Mutating an antibody Fv against a helix-turn-helix transcriptional regulator

The target was a helix-turn-helix transcriptional regulator, a member of a large class of DNA-binding proteins. The site lay mostly on helices and partly on the loops beside them, with hydrophobic side chains set among charged and polar ones.

Target sequence: MVFDLMELKLQRVKNGYTQKDMGKLLEISPSTYNKKENGETKISIEEFANIIDIFGLKDANIFFKQSVDKKQQKKGEI

Starting Fv, heavy and light chains: VH: EVQLQQSGPELVKPGASVKMSCKASGYDFSLYIIHWNKQSHGKSLEWIGYIMAINGNTGYNHKFKGKATLTVDKSSSTAYMDVRTLTSEDSAVYYCGRQGFSALDYWGQGTTLTVSS VL: DVLMTQTPLSLPVSLGDQASISCRSSQTLFLLEGVNLLEWYLQKPGQSPKLLIYKASKRFSGVPDRFSGSGSGTDFTLKISRVEAEDLGVYYCFQSYAYPLTFGGGTKLEIK

Predicted complex (target, then binder):
Amino acid sequence: MVFDLMELKLQRVKNGYTQKDMGKLLEISPSTYNKKENGETKISIEEFANIIDIFGLKDANIFFKQSVDKKQQKKGEI
Amino acid sequence: EVQLQQSGPELVKPGASVKMSCKASGYDFSLYIIHWNKQSHGKSLEWIGYIMAINGNTGYNHKFKGKATLTVDKSSSTAYMDVRTLTSEDSAVYYCGRQGFSALDYWGQGTTLTVSS
Amino acid sequence: DVLMTQTPLSLPVSLGDQASISCRSSQTLFLLEGVNLLEWYLQKPGQSPKLLIYKASKRFSGVPDRFSGSGSGTDFTLKISRVEAEDLGVYYCFQSYAYPLTFGGGTKLEIK
């Protein structure tokens, strides 16, 4: 499975959070968050759990692609 | 210092509605999710629902859908819960809690609701 | 709904004893690699609940290290290595894995 950084950005924007807001919630600088969202640095499993929580989500699957396209596959199966 | 200050005790008649408040201070209210929980006397806690302060989006326990309504006022840093069509089964202490890192890290002091028949 | 079952219902102890509280869930709380969405709260008499442990094993800020959480999947344990008078009250486990969020029935820690 591959983490879908585009879905992360879409969820952030959809909910109305800025990258600065995300940094505040995750206790990291806005610059550090930006690098994670752009794929320049890794998102840890614990950070991922916290991110799901920020958006009030309990379905982690929207953030993961399988070897093909999990986002596209999930959309087709809903 | 993070604080959630809840409104005072309520004594109401069956069939009425009540709106209780949860005023936040010491943090950026708009960034955090607020949860509401019910504790009947001598019993465990029941989760009622959440509200995202940033956009007003809610999620409800099916047991409380149509019974409780959650709202926020960002300008006053206050979350509200309206409980309608009250019965004696609604008598309980109601808590608000802030969600941090998957858990309710700060809780209000509780609002006692007594529905007298 | 995820059913959370705590045992024992009541746990009488002497001060200085070790205490152990069990919580079982009706479905897995395992999110991903090493992350389980289970919390422990303590409610002292007349007070609101306070967070002790999150993600099954992480102590919240200010929680003494005599409290430890363990477990994965469906079986979880809270241990208190040396019970102090301030530890008395009702302990609740809570799952944050699936809506609706649910609490265990509570375990009352009390003096023999």

Residues are numbered sequentially along each chain, not by an antibody numbering scheme. All structures and outcomes described here were computed from predictions of the binding interface, and none was measured.

In the starting model, heavy CDR1 and CDR2 covered the region around target N15, Y17 and L25, while heavy CDR3 reached target E27, N50 and D53. Light CDR1 and CDR2 lay along the helix bearing target I45, E46 and A49, and light CDR3 met target G56 and K58. Each candidate was made from, and compared with, the best design so far, called the template. The starting Fv was the first template.

The first candidate carried heavy L31F, in CDR1, and ranked far lower than the template. The leucine had nestled against target Y17, D21, K24 and L25, with its backbone hydrogen-bonded to Y17. With phenylalanine, the Fv could not be placed reliably on the target. The rigid ring may have been too large for this niche, although the uncertain model could not confirm that.

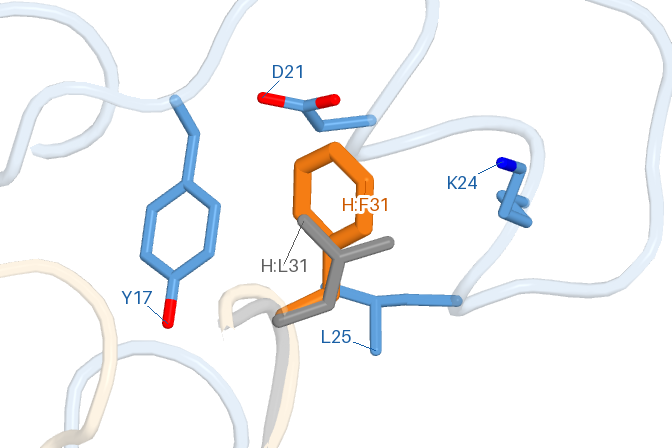
Heavy L31F is overlaid on the template's pose beside target Y17, D21, K24 and L25, with the old side chain in gray, the new one in orange and target residues in blue. Here and below, any dashes link polar atoms that lie close in one sampled model; the text counts only contacts that most of the models share.

Light V35S, in CDR1, was predicted to be severely damaging. Valine had rested against target I45, whereas the serine candidate gave no dependable binding arrangement. A small hydroxyl side chain was probably a poor substitute for a branched hydrocarbon next to isoleucine.

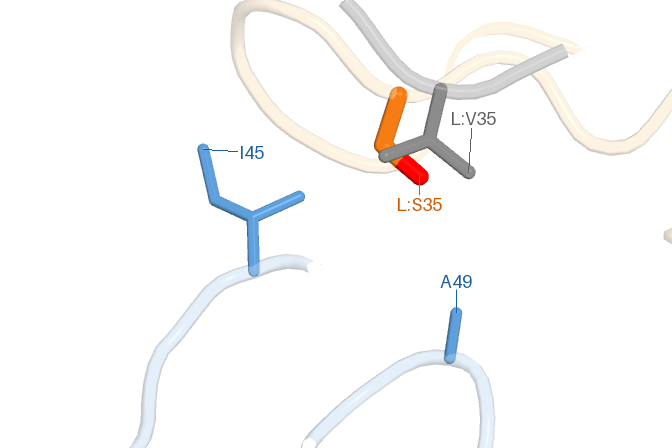
Light V35S is shown with target I45 and A49.

Heavy G100H, in CDR3, was predicted to boost binding greatly. Glycine had only grazed target D53, and histidine made similarly faint contact with target L25 and E27. Elsewhere, heavy I54 gained contact with target G16, and light L32 lost contact with target F64. These small changes did not explain so large a gain, though replacing a flexible glycine may have steadied the loop. This candidate became the template.

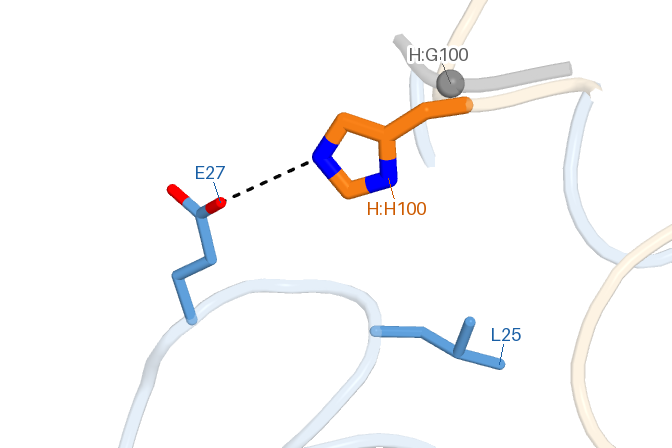
Heavy G100H is shown with target L25 and E27.

At the next position in the loop, heavy F101R was predicted to be advantageous. Phenylalanine had leaned on target N50. Arginine instead formed a salt bridge with target E27, and its backbone hydrogen-bonded to target D53. Light V35 also gained contact with target A49, while light L31 parted from target I52. A positive charge apparently suited this acidic neighborhood better than an aromatic ring, and the mutation joined heavy G100H in the template.

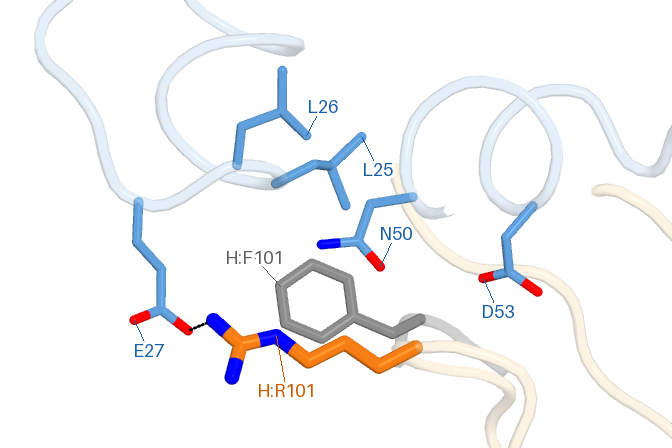
Heavy F101R appears among target L25, L26, E27, N50 and D53.

The candidate with heavy M52N, in CDR2, was a poorer predicted binder. Methionine had fitted against target N15, Y17 and F55. Asparagine exchanged that packing for a hydrogen bond to Y17, and the backbone of heavy L31 lost its own bond to that tyrosine. The new polar contact seemingly could not replace a long, flexible, nonpolar chain lying against aromatic rings, so methionine stayed.

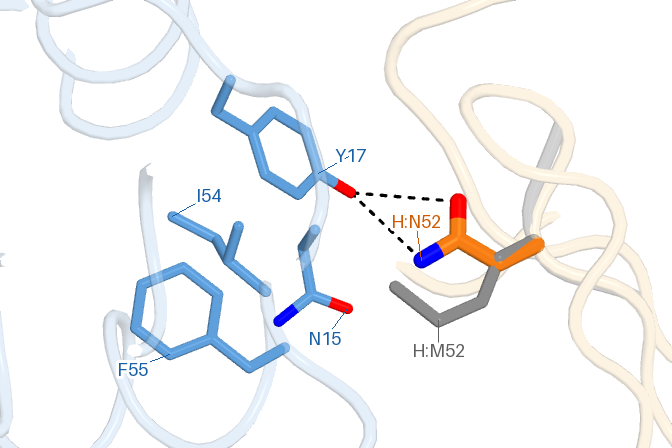
Heavy M52N is shown with target N15, Y17, I54 and F55.

Light L32Y, in CDR1, was disfavored by the calculation. Leucine had covered a hydrophobic patch formed by target I45, F48 and A49. Tyrosine kept I45 but otherwise lay against target E46, and light V35 lost its contact with target A49. Heavy R101 gained a hydrogen bond to the backbone of target L25, but poorer coverage of the patch probably mattered more.

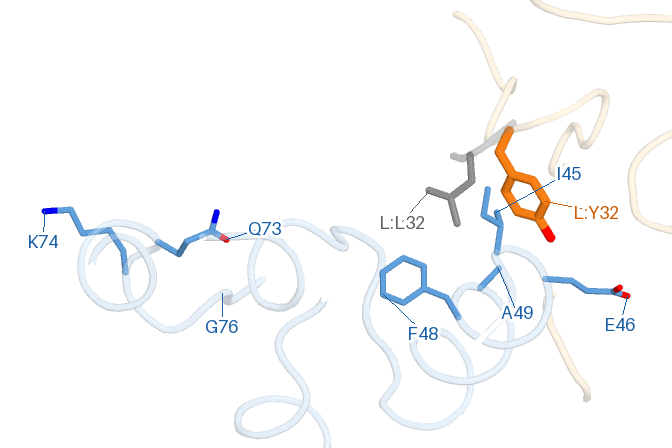
Light L32Y is shown with target residues including I45, E46, F48 and A49.

Heavy L31T was predicted to diminish binding sharply. Threonine preserved the backbone hydrogen bond to target Y17 and still met target D21 and L25, but it no longer packed against Y17 or K24. The backbone bond from heavy R101 to target D53 also disappeared. Together with the phenylalanine result, this suggested a niche closely matched to leucine, accepting neither a bulkier ring nor a shorter, more polar side chain.

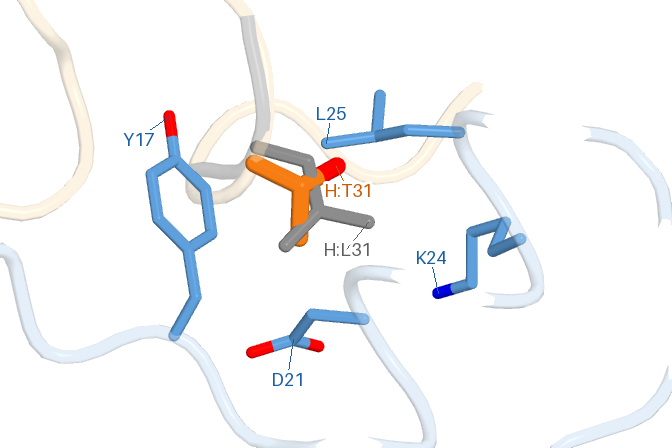
Heavy L31T appears beside target Y17, D21, K24 and L25.

On the other chain, light L31M in CDR1 ranked far lower. Leucine had touched target A49, whereas methionine reached target I52 and A60. Losses spread across the interface: the salt bridge from heavy D28 to target K24, a hydrogen bond from heavy Q99 to target D53, and the contact of light V35 with target A49. The longer side chain may have altered how the whole Fv was seated.

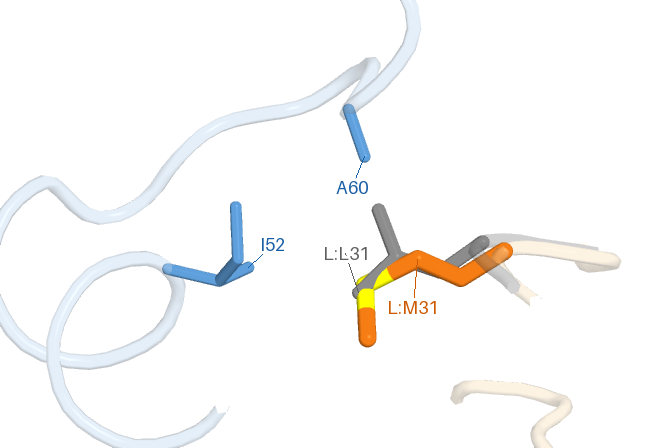
Light L31M is shown with target I52 and A60, with the template overlaid on the candidate's pose.

Light E33L, in the same loop, was predicted to be damaging. Glutamate had scarcely reached target I45, and leucine packed against it with no other change in contacts. The contacts therefore did not explain the decline, and an added hydrophobic contact was evidently no guarantee of a better design.

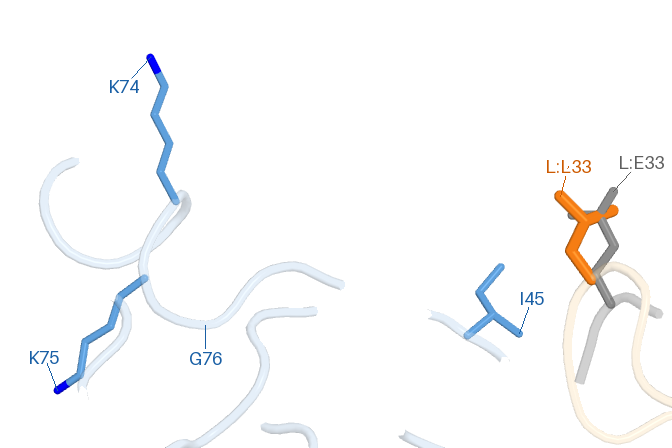
Light E33L is shown with target I45, K74, K75 and G76.

Light S96G, in CDR3, was predicted to be tolerated, ranking about level with the template. The backbone hydrogen bond from serine to target K58 gave way to a glancing contact, while light L101 came to rest against that lysine. The loss and gain may have offset each other. With no clear benefit, the mutation was not carried forward.

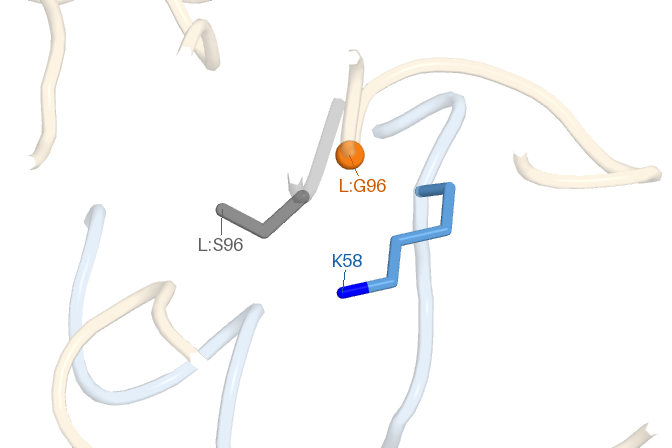
Light S96G appears next to target K58.

Light Y99L, also in CDR3, was predicted to diminish binding. Tyrosine had hydrogen-bonded to the backbone of target G56 and lain against target K58, but leucine held no lasting contact with the target. Heavy R101 gained a bond to the backbone of target L25 without making up the difference. The reach and hydroxyl group of tyrosine were plausibly what suited this target loop.

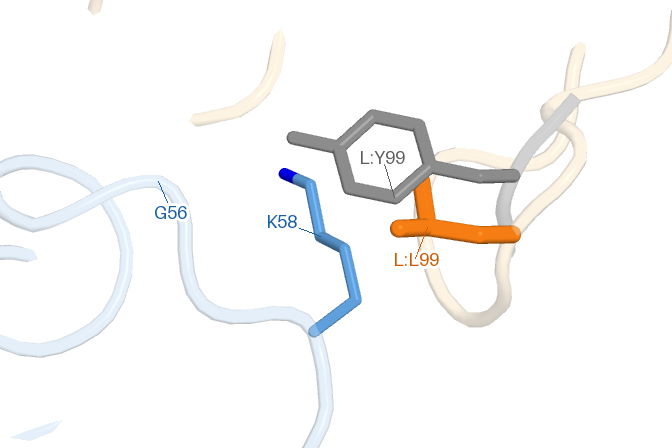
Light Y99L is shown with target G56 and K58.

Heavy N57F, in CDR2, was strongly disfavored by the calculation. Both side chains merely brushed target N15, and the only other change was that heavy R101 again bonded to the backbone of target L25. The contacts left the penalty unexplained. One possibility was that a large nonpolar ring at the rim disturbed the loop.

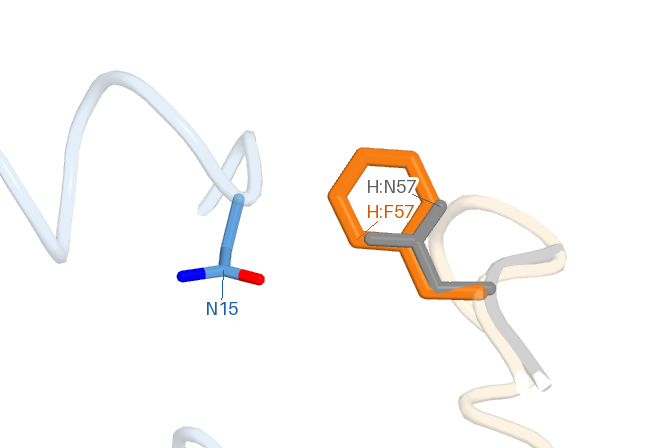
Heavy N57F appears next to target N15.

The candidate carrying light Y97D, in CDR3, was a much poorer predicted binder. Tyrosine had made only marginal contact with target K58. Aspartate made no persistent contact, despite its opposite charge to that lysine, and the Fv shifted on the target. The ring may thus have served a structural role, supporting the loops that made the contacts.

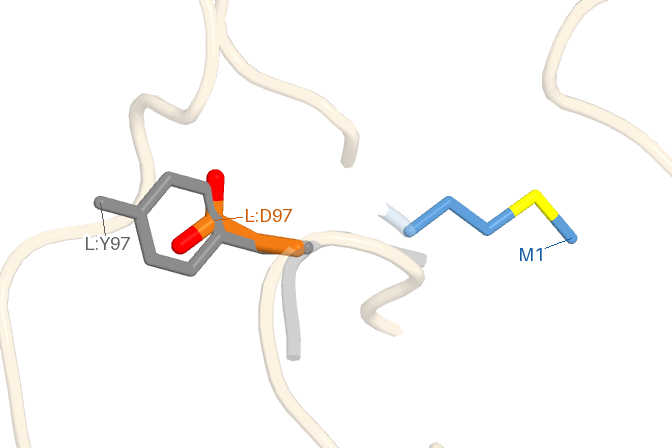
Light Y97D is shown with target M1, with the template overlaid on the candidate's pose.

Heavy S102N, in CDR3, left the ranking essentially unchanged. Asparagine retained the backbone hydrogen bond to target D53 and added a side-chain bond and packing with the same residue. Polar groups must shed water to pair with each other, a cost that may have cancelled the gain. The template kept its serine.

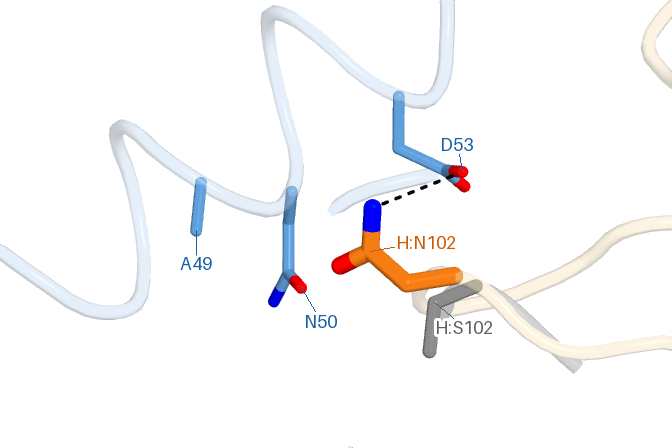
Heavy S102N is shown with target A49, N50 and D53.

Light F30Y, in CDR1, was predicted to be neutral. Phenylalanine had only skimmed target K75, and tyrosine had no stable partner on the target, although light L31 regained contact with target I52. An extra hydroxyl at so peripheral a position probably mattered little, and it was not adopted.

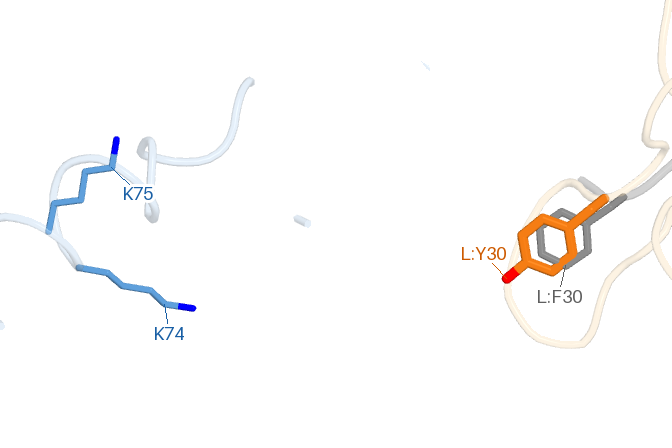
Light F30Y appears with target K74 and K75.

Light K55N, in CDR2, ranked about the same as the template. Lysine had packed against target E46, formed a salt bridge with it and hydrogen-bonded to target N50. Asparagine kept none of this, while heavy S102 gained a hydrogen bond to target D53. Either that bond compensated, or the lysine contributed less than its contacts implied, as is common for salt bridges near solvent. The template was left as it was.

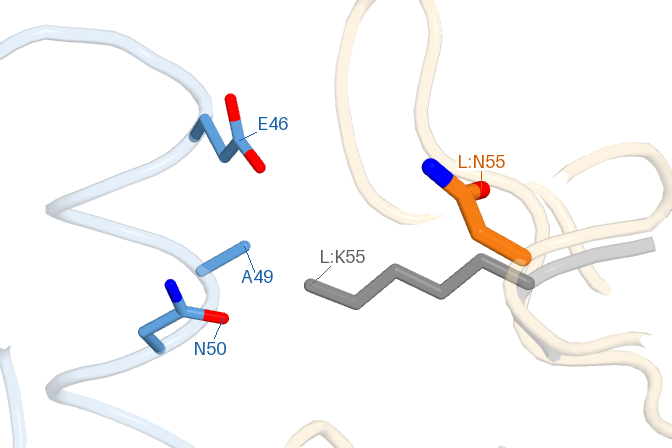
Light K55N is shown with target E46, A49 and N50.

Heavy Y32V, in CDR1, was predicted to be highly damaging. Tyrosine had rested on target L25, but valine made no sustained contact, and neighboring heavy L31 lost its backbone hydrogen bond to target Y17. The ring probably both covered L25 and helped hold that neighbor in position.

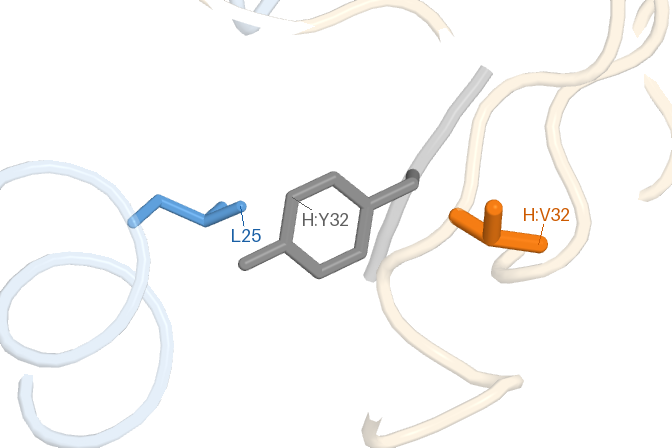
Heavy Y32V appears beside target L25.

Light E33P, in CDR1, gave a better predicted binder. Proline packed against target I45, which glutamate had hardly touched. Leucine had made the same contact yet ranked lower, so packing alone was an unlikely cause. Proline's compact ring restricts the backbone and may have held the loop in a shape suited to the target helix. The mutation was taken into the template.

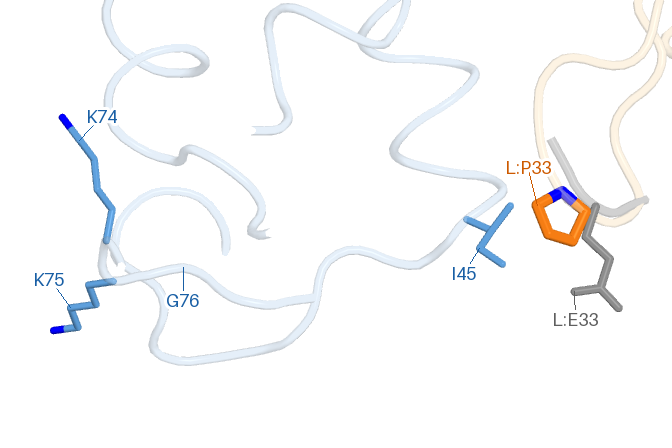
Light E33P is shown with target I45, K74, K75 and G76.

The best design overall combined heavy G100H, heavy F101R and light E33P, and it ranked far higher than the starting Fv.

Final Fv, heavy and light chains: VH: EVQLQQSGPELVKPGASVKMSCKASGYDFSLYIIHWNKQSHGKSLEWIGYIMAINGNTGYNHKFKGKATLTVDKSSSTAYMDVRTLTSEDSAVYYCGRQHRSALDYWGQGTTLTVSS VL: DVLMTQTPLSLPVSLGDQASISCRSSQTLFLLPGVNLLEWYLQKPGQSPKLLIYKASKRFSGVPDRFSGSGSGTDFTLKISRVEAEDLGVYYCFQSYAYPLTFGGGTKLEIK

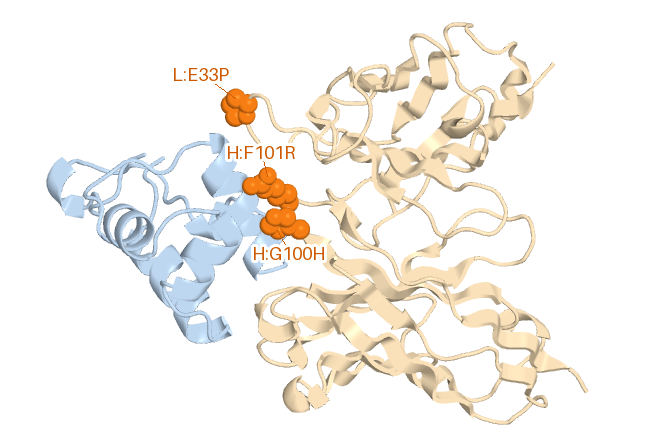
The whole final complex is shown with the target in pale blue, the Fv in pale orange, and the side chains from heavy G100H, heavy F101R and light E33P as orange spheres.

Against this target, the predictions favored close-fitting, largely nonpolar side chains on two patches. Around target Y17, L25 and F55, these were leucine at heavy 31, tyrosine at heavy 32 and methionine at heavy 52. Along target I45, F48 and A49, they were leucines at light 31 and 32 and valine at light 35, with proline preferred at light 33. Near the acidic target E27 and D53, the calculation favored histidine over glycine at heavy 100 and a positively charged arginine at heavy 101. At target G56 and K58, it favored a hydrogen-bonding tyrosine at light 99. Heavy D28, N55 and Q99 supplied further polar contacts in the model, and heavy I54 added packing, but none of these was varied.

The predictions argued against changing the size, shape or polarity of the side chains on either patch. They also disfavored a bulky ring at heavy 57 and an aspartate in place of light Y97, even though both positions lay at the fringe of the interface. Light 30, 55 and 96 and heavy 102 accepted the substitutions tried, without benefit. An extra contact alone was an unreliable guide to predicted binding, and the favored mutations were those that left both patches largely covered while pairing with a target charge or, plausibly, steadying a loop.